Interviewer: The target is the HTH-type transcriptional repressor KstR2 C-terminal domain-containing protein.

Target sequence: MSLGATYQAKRAEVAGRFAALIQGCLDEAVAEGSIAALDTRVATLAWLGAVNEVVIQWLHGGIDDLRGTIPALTRLLLRSIGA

Starting minibinder: MKKISKKAELAVELALLGGLLTALFKKYEKSGVKDEDKEEFEEQAKKIYKAFKKKVKDIADEDDLELIEEIIKSWIDLVKLIIEEKQ

Predicted starting complex, target first:
Amino acid sequence: MSLGATYQAKRAEVAGRFAALIQGCLDEAVAEGSIAALDTRVATLAWLGAVNEVVIQWLHGGIDDLRGTIPALTRLLLRSIGA
Amino acid sequence: MKKISKKAELAVELALLGGLLTALFKKYEKSGVKDEDKEEFEEQAKKIYKAFKKKVKDIADEDDLELIEEIIKSWIDLVKLIIEEKQ
Repeated sequence: MSLGATYQAKRAEVAGRFAALIQGCLDEAVAEGSIAALDTRVATLAWLGAVNEVVIQWLHGGIDDLRGTIPALTRLLLRSIGA
Repeated sequence: MKKISKKAELAVELALLGGLLTALFKKYEKSGVKDEDKEEFEEQAKKIYKAFKKKVKDIADEDDLELIEEIIKSWIDLVKLIIEEKQ
């Protein structure tokens, strides 16, 4: 097995563990009644996609002020789960 | 006074952390990865993680922080190996 294939498998594993942490936190919030039930897998994927796109746009000059953008992004994510 | 779930807040901060670290790696991947980028990447990644820890110190328990740190260290090491491979 080439190093590239091994790295891609490990990359997928690490990314999966990170996504599972996020989803686990959302699942606990649902279980404790802090937020209403929702599809936490879809929410996790949507959140990661939204954050990734905003930061990539900042890197390519599409967004001038990432620091000023983070509070708005945080509010959007929280509102998307009813928080 | 608004009551926000600590777990929901932690989840948001984790998503932000993941996005910032991924974007940092994409920056190097797009410009071409070089040996000298390994230390710069590690330095910037640690800076992002330190800011994250400061933001979540009052909402994450020790078990959460230990697991998050382990994953972030593994991610940093993996990216450094990818940079090494692409030379």

Designer: All structures and outcomes here are computed predictions, not measurements.

Interviewer: What happens when the binder changes alanine 11 to tyrosine, valine 12 to methionine and lysine 30 to tyrosine?

Designer: The calculation strongly disfavors it and cannot place the binder reliably. Originally, Ala11 sits against the target's Leu26 and Trp47, with Val12 also on Trp47. Larger side chains may not fit there, though no edit is isolated.

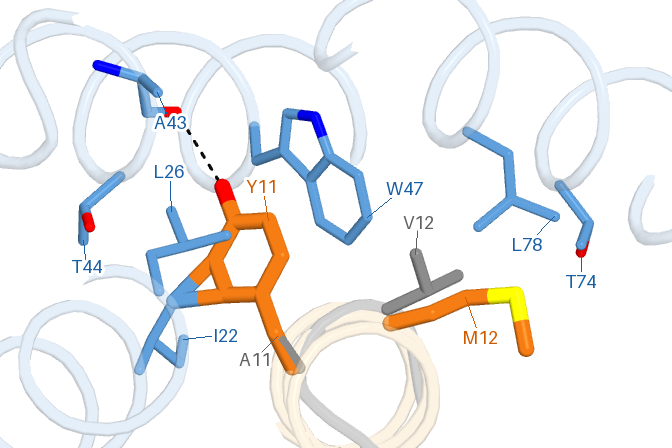
Alanine 11 to tyrosine and valine 12 to methionine near target Leu26 and Trp47, with old side chains gray, new ones orange and target residues blue. The close-ups each come from a single predicted structure, whose polar contacts are dashed; some don't hold up in repeat predictions, and the text doesn't count them.

Interviewer: And leucine 14 to methionine, leucine 67 to tyrosine and isoleucine 72 to valine?

Designer: The calculation is indifferent, so the starting design stays. Met14 keeps the target's Phe18, Leu21 and Ile22 and adds Cys25, while Tyr67 still rests on target Leu21. Val72 gives up only a marginal contact.

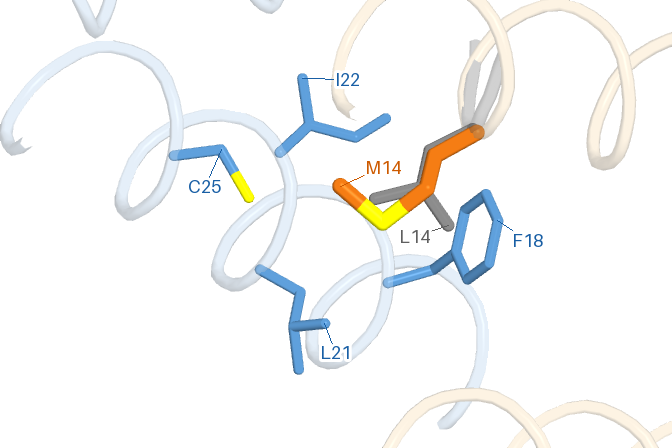
Leucine 14 to methionine beside target Phe18, Leu21, Ile22 and Cys25.

Interviewer: What about glycine 18 to asparagine with lysine 30 to glutamate?

Designer: This variant is favored and becomes the best design so far. Gly18, in the first helix, hardly reaches the target's Phe18, whereas Asn18 lies against both Phe18 and Leu48, plausibly filling a gap. Glu30 makes no lasting contact here, though it could still contribute.

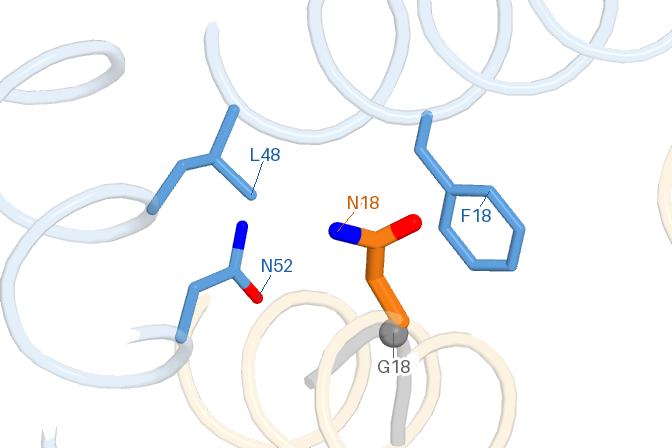
Glycine 18 to asparagine near target Phe18, Leu48 and Asn52.

Interviewer: In the third helix, serine 74 to leucine, leucine 81 to valine and isoleucine 82 to tyrosine?

Designer: The result is essentially unchanged, and the edits are dropped. Leu74 gains contact with the target's Glu13 and Arg17, Val81 loses target Lys10, and Tyr82 meets target Leu3 and Tyr7 as isoleucine does. Gains and losses may cancel.

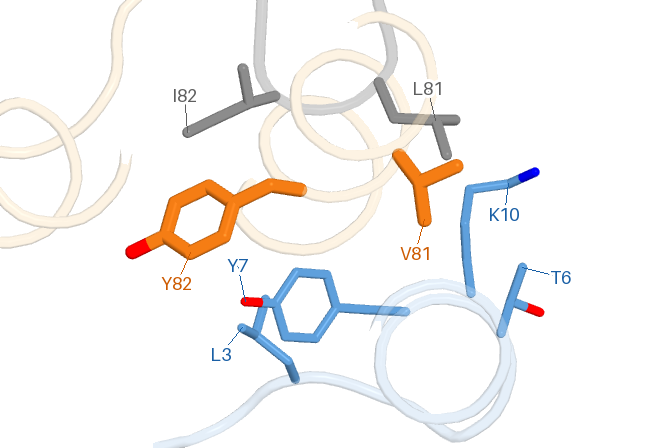
Leucine 81 to valine and isoleucine 82 to tyrosine beside target Leu3, Thr6, Tyr7 and Lys10.

Interviewer: How about valine 12 to isoleucine, asparagine 18 to leucine and lysine 27 to glutamate?

Designer: That is disfavored. Each position gives something up on the target: Ile12 loses Thr74, Leu18 loses Leu48, and Glu27 only brushes Leu59. Which loss matters most is unclear.

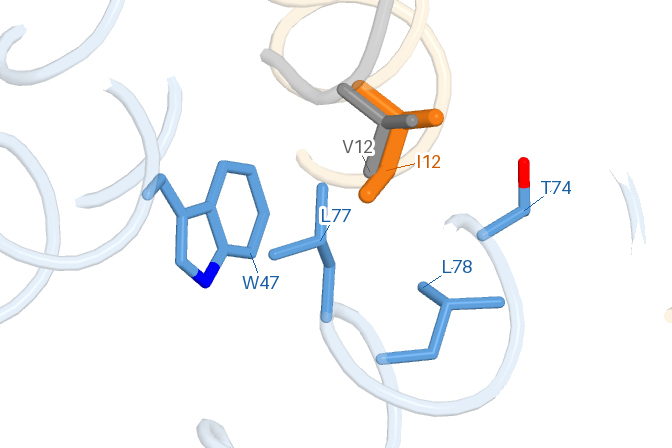
Valine 12 to isoleucine among target Trp47, Thr74, Leu77 and Leu78.

Interviewer: And alanine 15 to glycine, lysine 27 to glutamate and leucine 67 to valine?

Designer: The calculation disfavors this heavily. Gly15 loses alanine's faint contacts with the target's Trp47 and Leu48, Glu27 leaves target Leu59, and Val67 stays on target Leu21. These modest changes hardly explain the drop, although glycine may also loosen the helix.

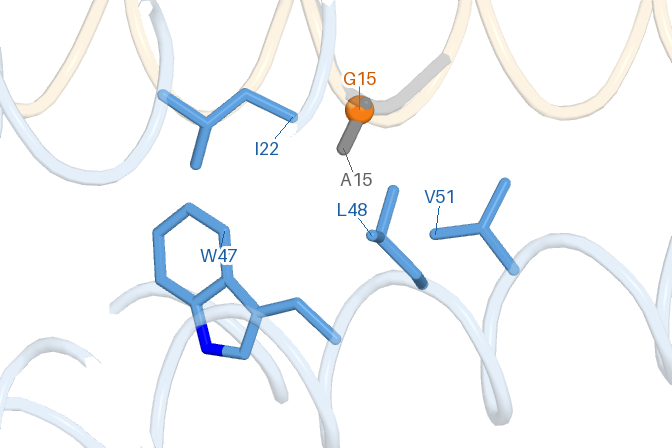
Alanine 15 to glycine facing target Ile22, Trp47, Leu48 and Val51.

Interviewer: What of valine 12 to leucine, leucine 16 to tyrosine and isoleucine 82 to tyrosine?

Designer: The calculation favors it, and all three edits join the best design so far. Tyr16 keeps the target's Val51 and Leu73, adds Ile70, and hydrogen bonds to Thr74, including its backbone. A ring with a polar tip seems suited to this largely oily patch. Leu12 keeps valine's partners, target Trp47, Thr74, Leu77 and Leu78, and position 82's partners are also unchanged. Tyr16 is the likeliest contributor, but it isn't isolated.

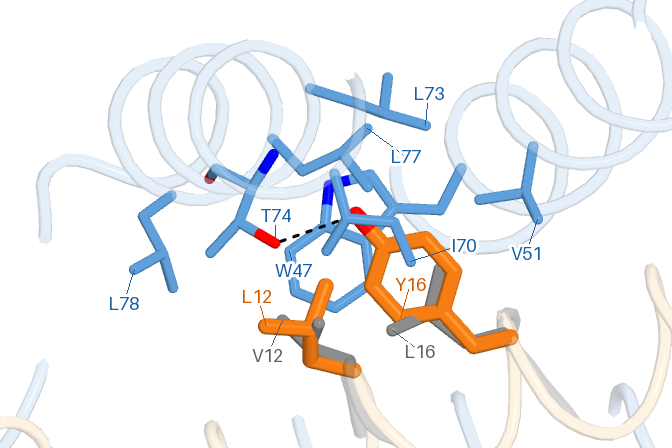
Leucine 16 to tyrosine and valine 12 to leucine against target Trp47, Val51, Ile70, Leu73 and Thr74.

Interviewer: From there, alanine 23 to glycine and lysine 26 to isoleucine?

Designer: It comes out level, so neither is kept. Gly23 retreats from the target's Val55, and Ile26 holds target Ile56 and Leu59 but loses His60. This stretch appears forgiving.

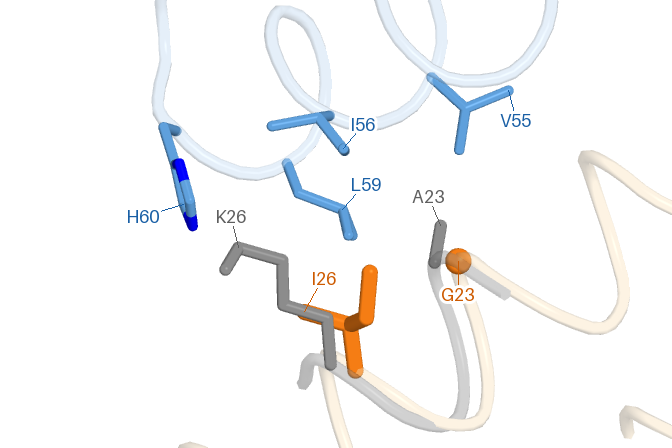
Lysine 26 to isoleucine and alanine 23 to glycine near target Val55, Ile56, Leu59 and His60.

Interviewer: And leucine 12 to phenylalanine, tyrosine 16 to threonine and glutamate 85 to glutamine?

Designer: That variant is sharply disfavored. Thr16 loses the hydrogen bonds to the target's Thr74 and only grazes Val51 and Ile70, while Phe12 loses target Leu78. Gln85 still bonds to the backbone of target Gly4, so the first two edits are likelier causes.

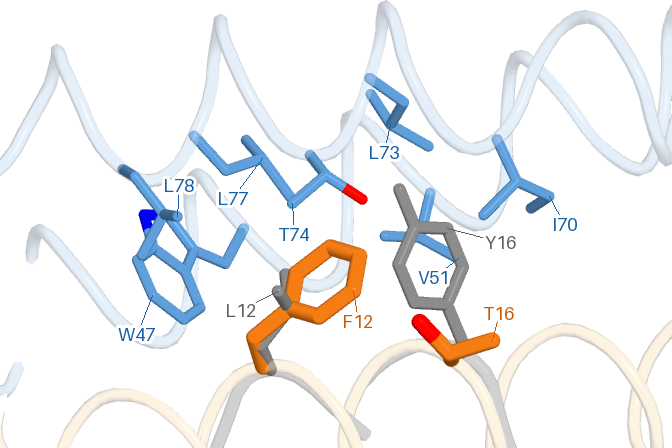
Leucine 12 to phenylalanine and tyrosine 16 to threonine near target Trp47, Val51, Ile70, Thr74 and Leu78.

Interviewer: What about threonine 22 to asparagine with serine 74 to leucine?

Designer: The calculation shows no preference, and both are set aside. Asn22 gains a hydrogen bond to the target's Asn52, while Leu74 trades serine's bond to target Arg17 for packing on Glu13 and Arg17. New contacts need not bring improvement.

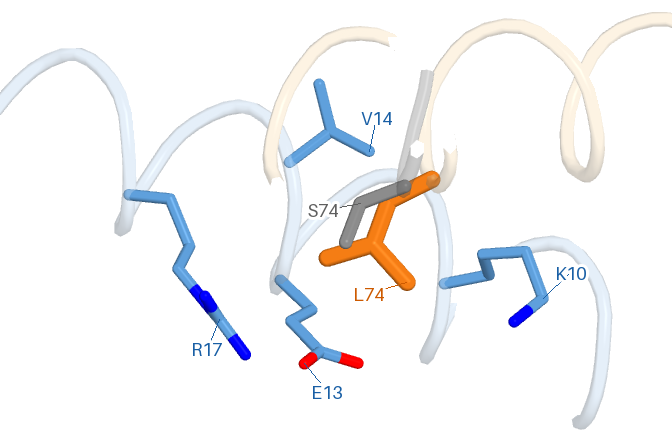
Serine 74 to leucine beside target Glu13 and Arg17.

Interviewer: And tyrosine 16 to leucine, glutamate 30 to lysine and serine 74 to leucine?

Designer: This is disfavored. Leu16 retains only the target's Val51, and Lys30 loses the hydrogen bond that Glu30 now makes to target His60. Leu74 packs as it does in earlier, neutral variants, so I suspect mainly the missing tyrosine.

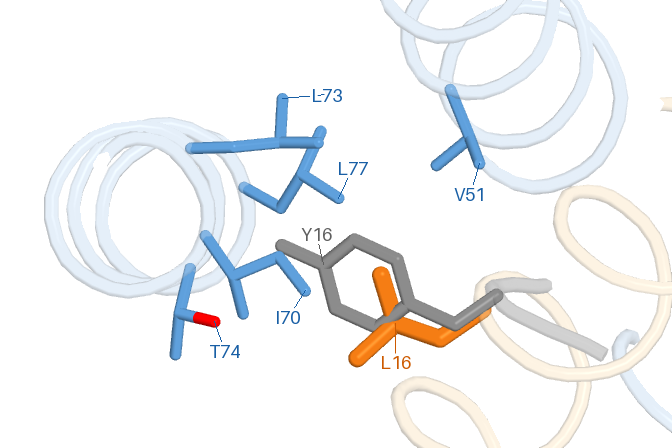
Tyrosine 16 to leucine near target Val51, Ile70, Leu73 and Thr74.

Interviewer: How do leucine 12 to alanine and aspartate 77 to glutamate fare?

Designer: The calculation disfavors them. Ala12 touches the target's Trp47 but no longer Thr74, Leu77 or Leu78, probably leaving hydrophobic space unfilled. Position 77 has little contact either way.

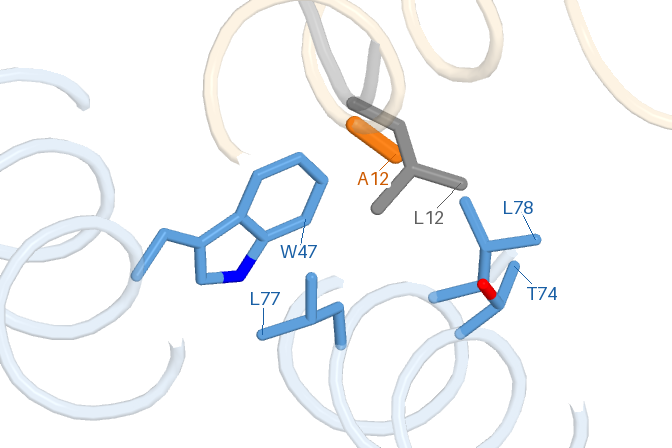
Leucine 12 to alanine among target Trp47, Thr74, Leu77 and Leu78.

Interviewer: And leucine 10 to glutamate with phenylalanine 25 to lysine?

Designer: They make no real difference and aren't kept. Glu10 still lies on the target's Cys25, and Lys25 turns a glancing contact with target Tyr7 into a hydrogen bond. Neither position seems to need a hydrophobic residue.

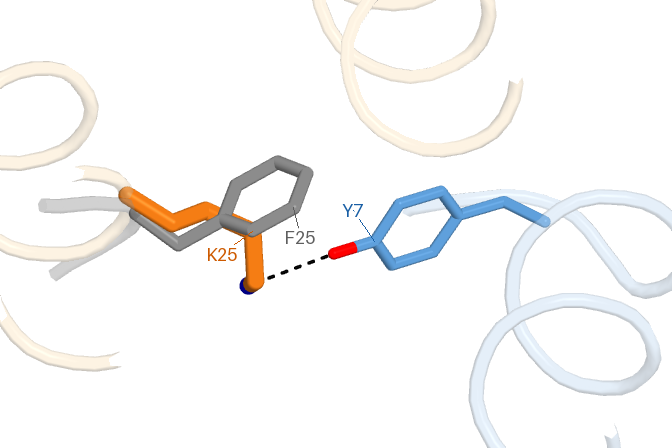
Phenylalanine 25 to lysine beside target Tyr7.

Interviewer: What about alanine 11 to arginine, glutamate 30 to leucine and glutamate 85 to proline?

Designer: It is strongly disfavored, with no dependable model of the complex. Ala11 nestles against the target's Ile22 and Leu26, where a long, charged arginine probably fits badly. Proline could also disrupt the third helix, and both glutamates' hydrogen bonds are forfeited.

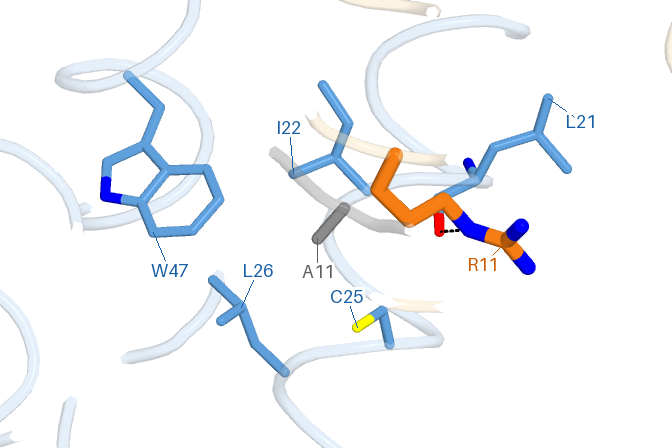
Alanine 11 to arginine near target Ile22, Leu26 and Trp47.

Interviewer: And alanine 11 to methionine, leucine 14 to valine and leucine 78 to valine?

Designer: The calculation disfavors this by a wide margin. Met11 shifts from the target's Leu26 toward Leu21 and Cys25, Val14 adds target Phe18, and Val78 loses target Val14. Every variant enlarging position 11 does badly, suggesting tight space, though other edits always accompany it.

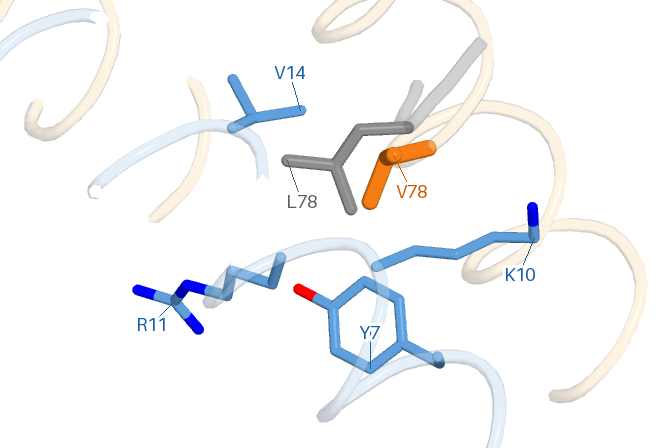
Leucine 78 to valine against target Tyr7, Lys10, Arg11 and Val14.

Interviewer: How about lysine 7 to asparagine and glutamate 29 to leucine?

Designer: Neither favored nor disfavored, so the best design so far stands. Salt bridges to the target's Glu28 and Arg11 disappear, while Asn7 hydrogen bonds to target Glu32. Those charge pairs look dispensable.

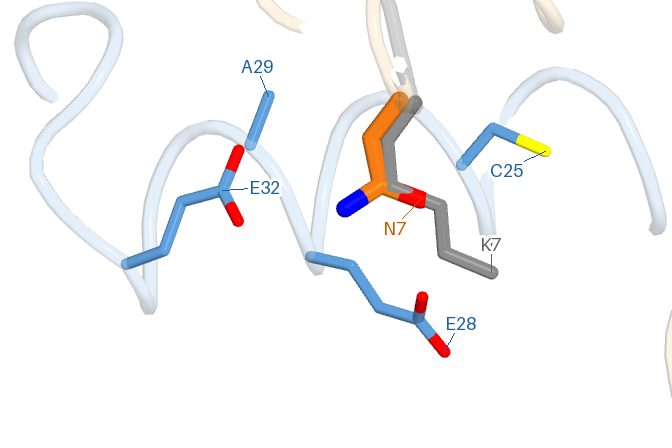
Lysine 7 to asparagine near target Cys25, Glu28, Ala29 and Glu32.

Interviewer: And tryptophan 75 to asparagine with leucine 81 to tyrosine?

Designer: The pair is disfavored. Trp75 covers the target's Val14, which the small, polar Asn75 scarcely reaches. Tyr81 keeps leucine's partners, target Thr6, Tyr7 and Lys10, so losing the tryptophan is the likelier cause.

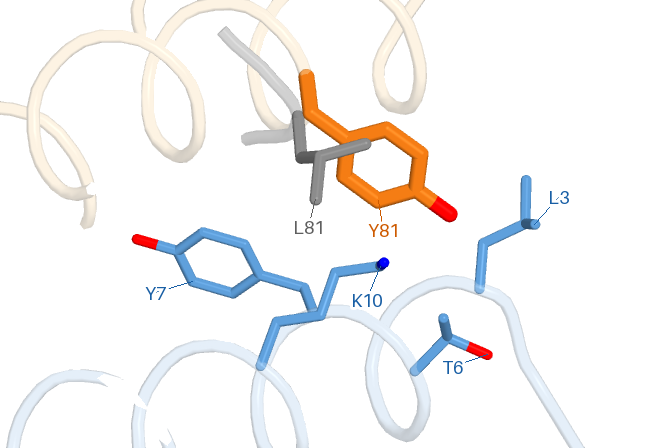
Leucine 81 to tyrosine beside target Thr6, Tyr7 and Lys10.

Interviewer: What of isoleucine 4 to leucine, glutamate 30 to lysine and leucine 78 to tyrosine?

Designer: The calculation rates it about equal, and nothing carries forward. Leu4 stays on the target's Leu78, while Tyr78 keeps target Tyr7, Lys10 and Arg11 but loses Val14. Lys30 again gives up target His60, suggesting that bond matters little.

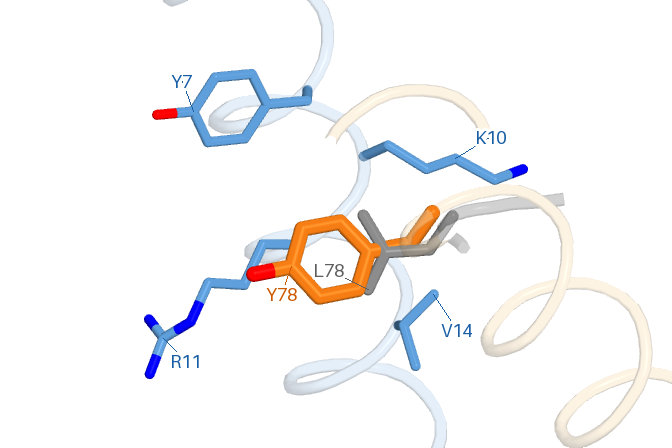
Leucine 78 to tyrosine against target Tyr7, Lys10, Arg11 and Val14.

Interviewer: And leucine 14 to asparagine with tyrosine 82 to phenylalanine?

Designer: That is disfavored. Asn14 still meets the target's Leu21 and Ile22, and Phe82 still meets target Leu3 and Tyr7, so these contacts don't explain it. Placing a polar amide against oily side chains may be the cost.

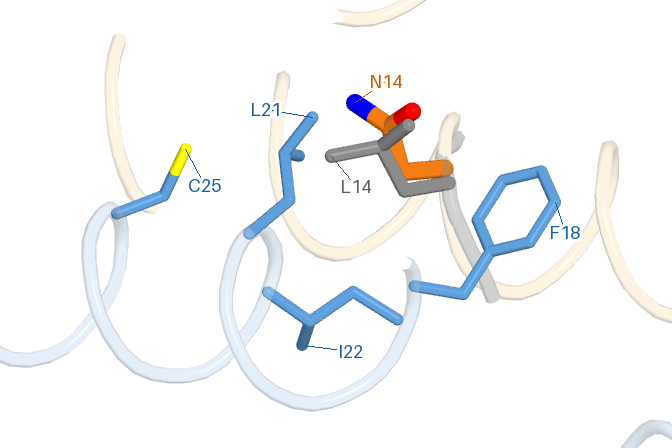
Leucine 14 to asparagine beside target Phe18, Leu21, Ile22 and Cys25.

Interviewer: Which design comes out best overall?

Designer: The one carrying valine 12 to leucine, leucine 16 to tyrosine, glycine 18 to asparagine, lysine 30 to glutamate and isoleucine 82 to tyrosine. The calculation strongly favors it over the start and predicts its interface with confidence.

Final sequence: MKKISKKAELALELAYLNGLLTALFKKYEESGVKDEDKEEFEEQAKKIYKAFKKKVKDIADEDDLELIEEIIKSWIDLVKLYIEEKQ

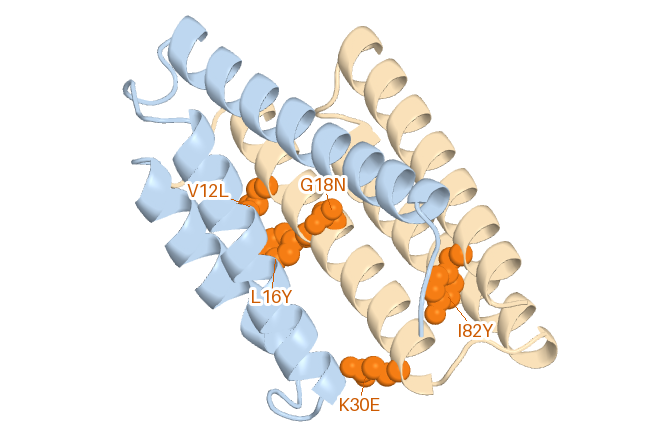
The final complex, with the target pale blue, the binder pale orange and side chains that differ from the start as orange spheres.

Interviewer: So what does this target want from a binder?

Designer: The predictions favor a closely fitted first helix: small Ala11 against target Ile22 and Leu26, Leu12 by target Trp47, and a hydrophobic residue at 14. They also favor Tyr16 bonding to target Thr74 and Asn18 reaching target Phe18 and Leu48. In the third helix, Trp75 over target Val14 appears worth keeping, while positions 74 and 82 and the outlying salt bridges tolerate change.

They disfavor variants with bulk at 11, alanine or phenylalanine at 12, a smaller residue at 16, or asparagine at 14 or 75, and possibly glycine at 15 or glutamate at 27. Since the edits come in groups, each of these preferences remains an inference.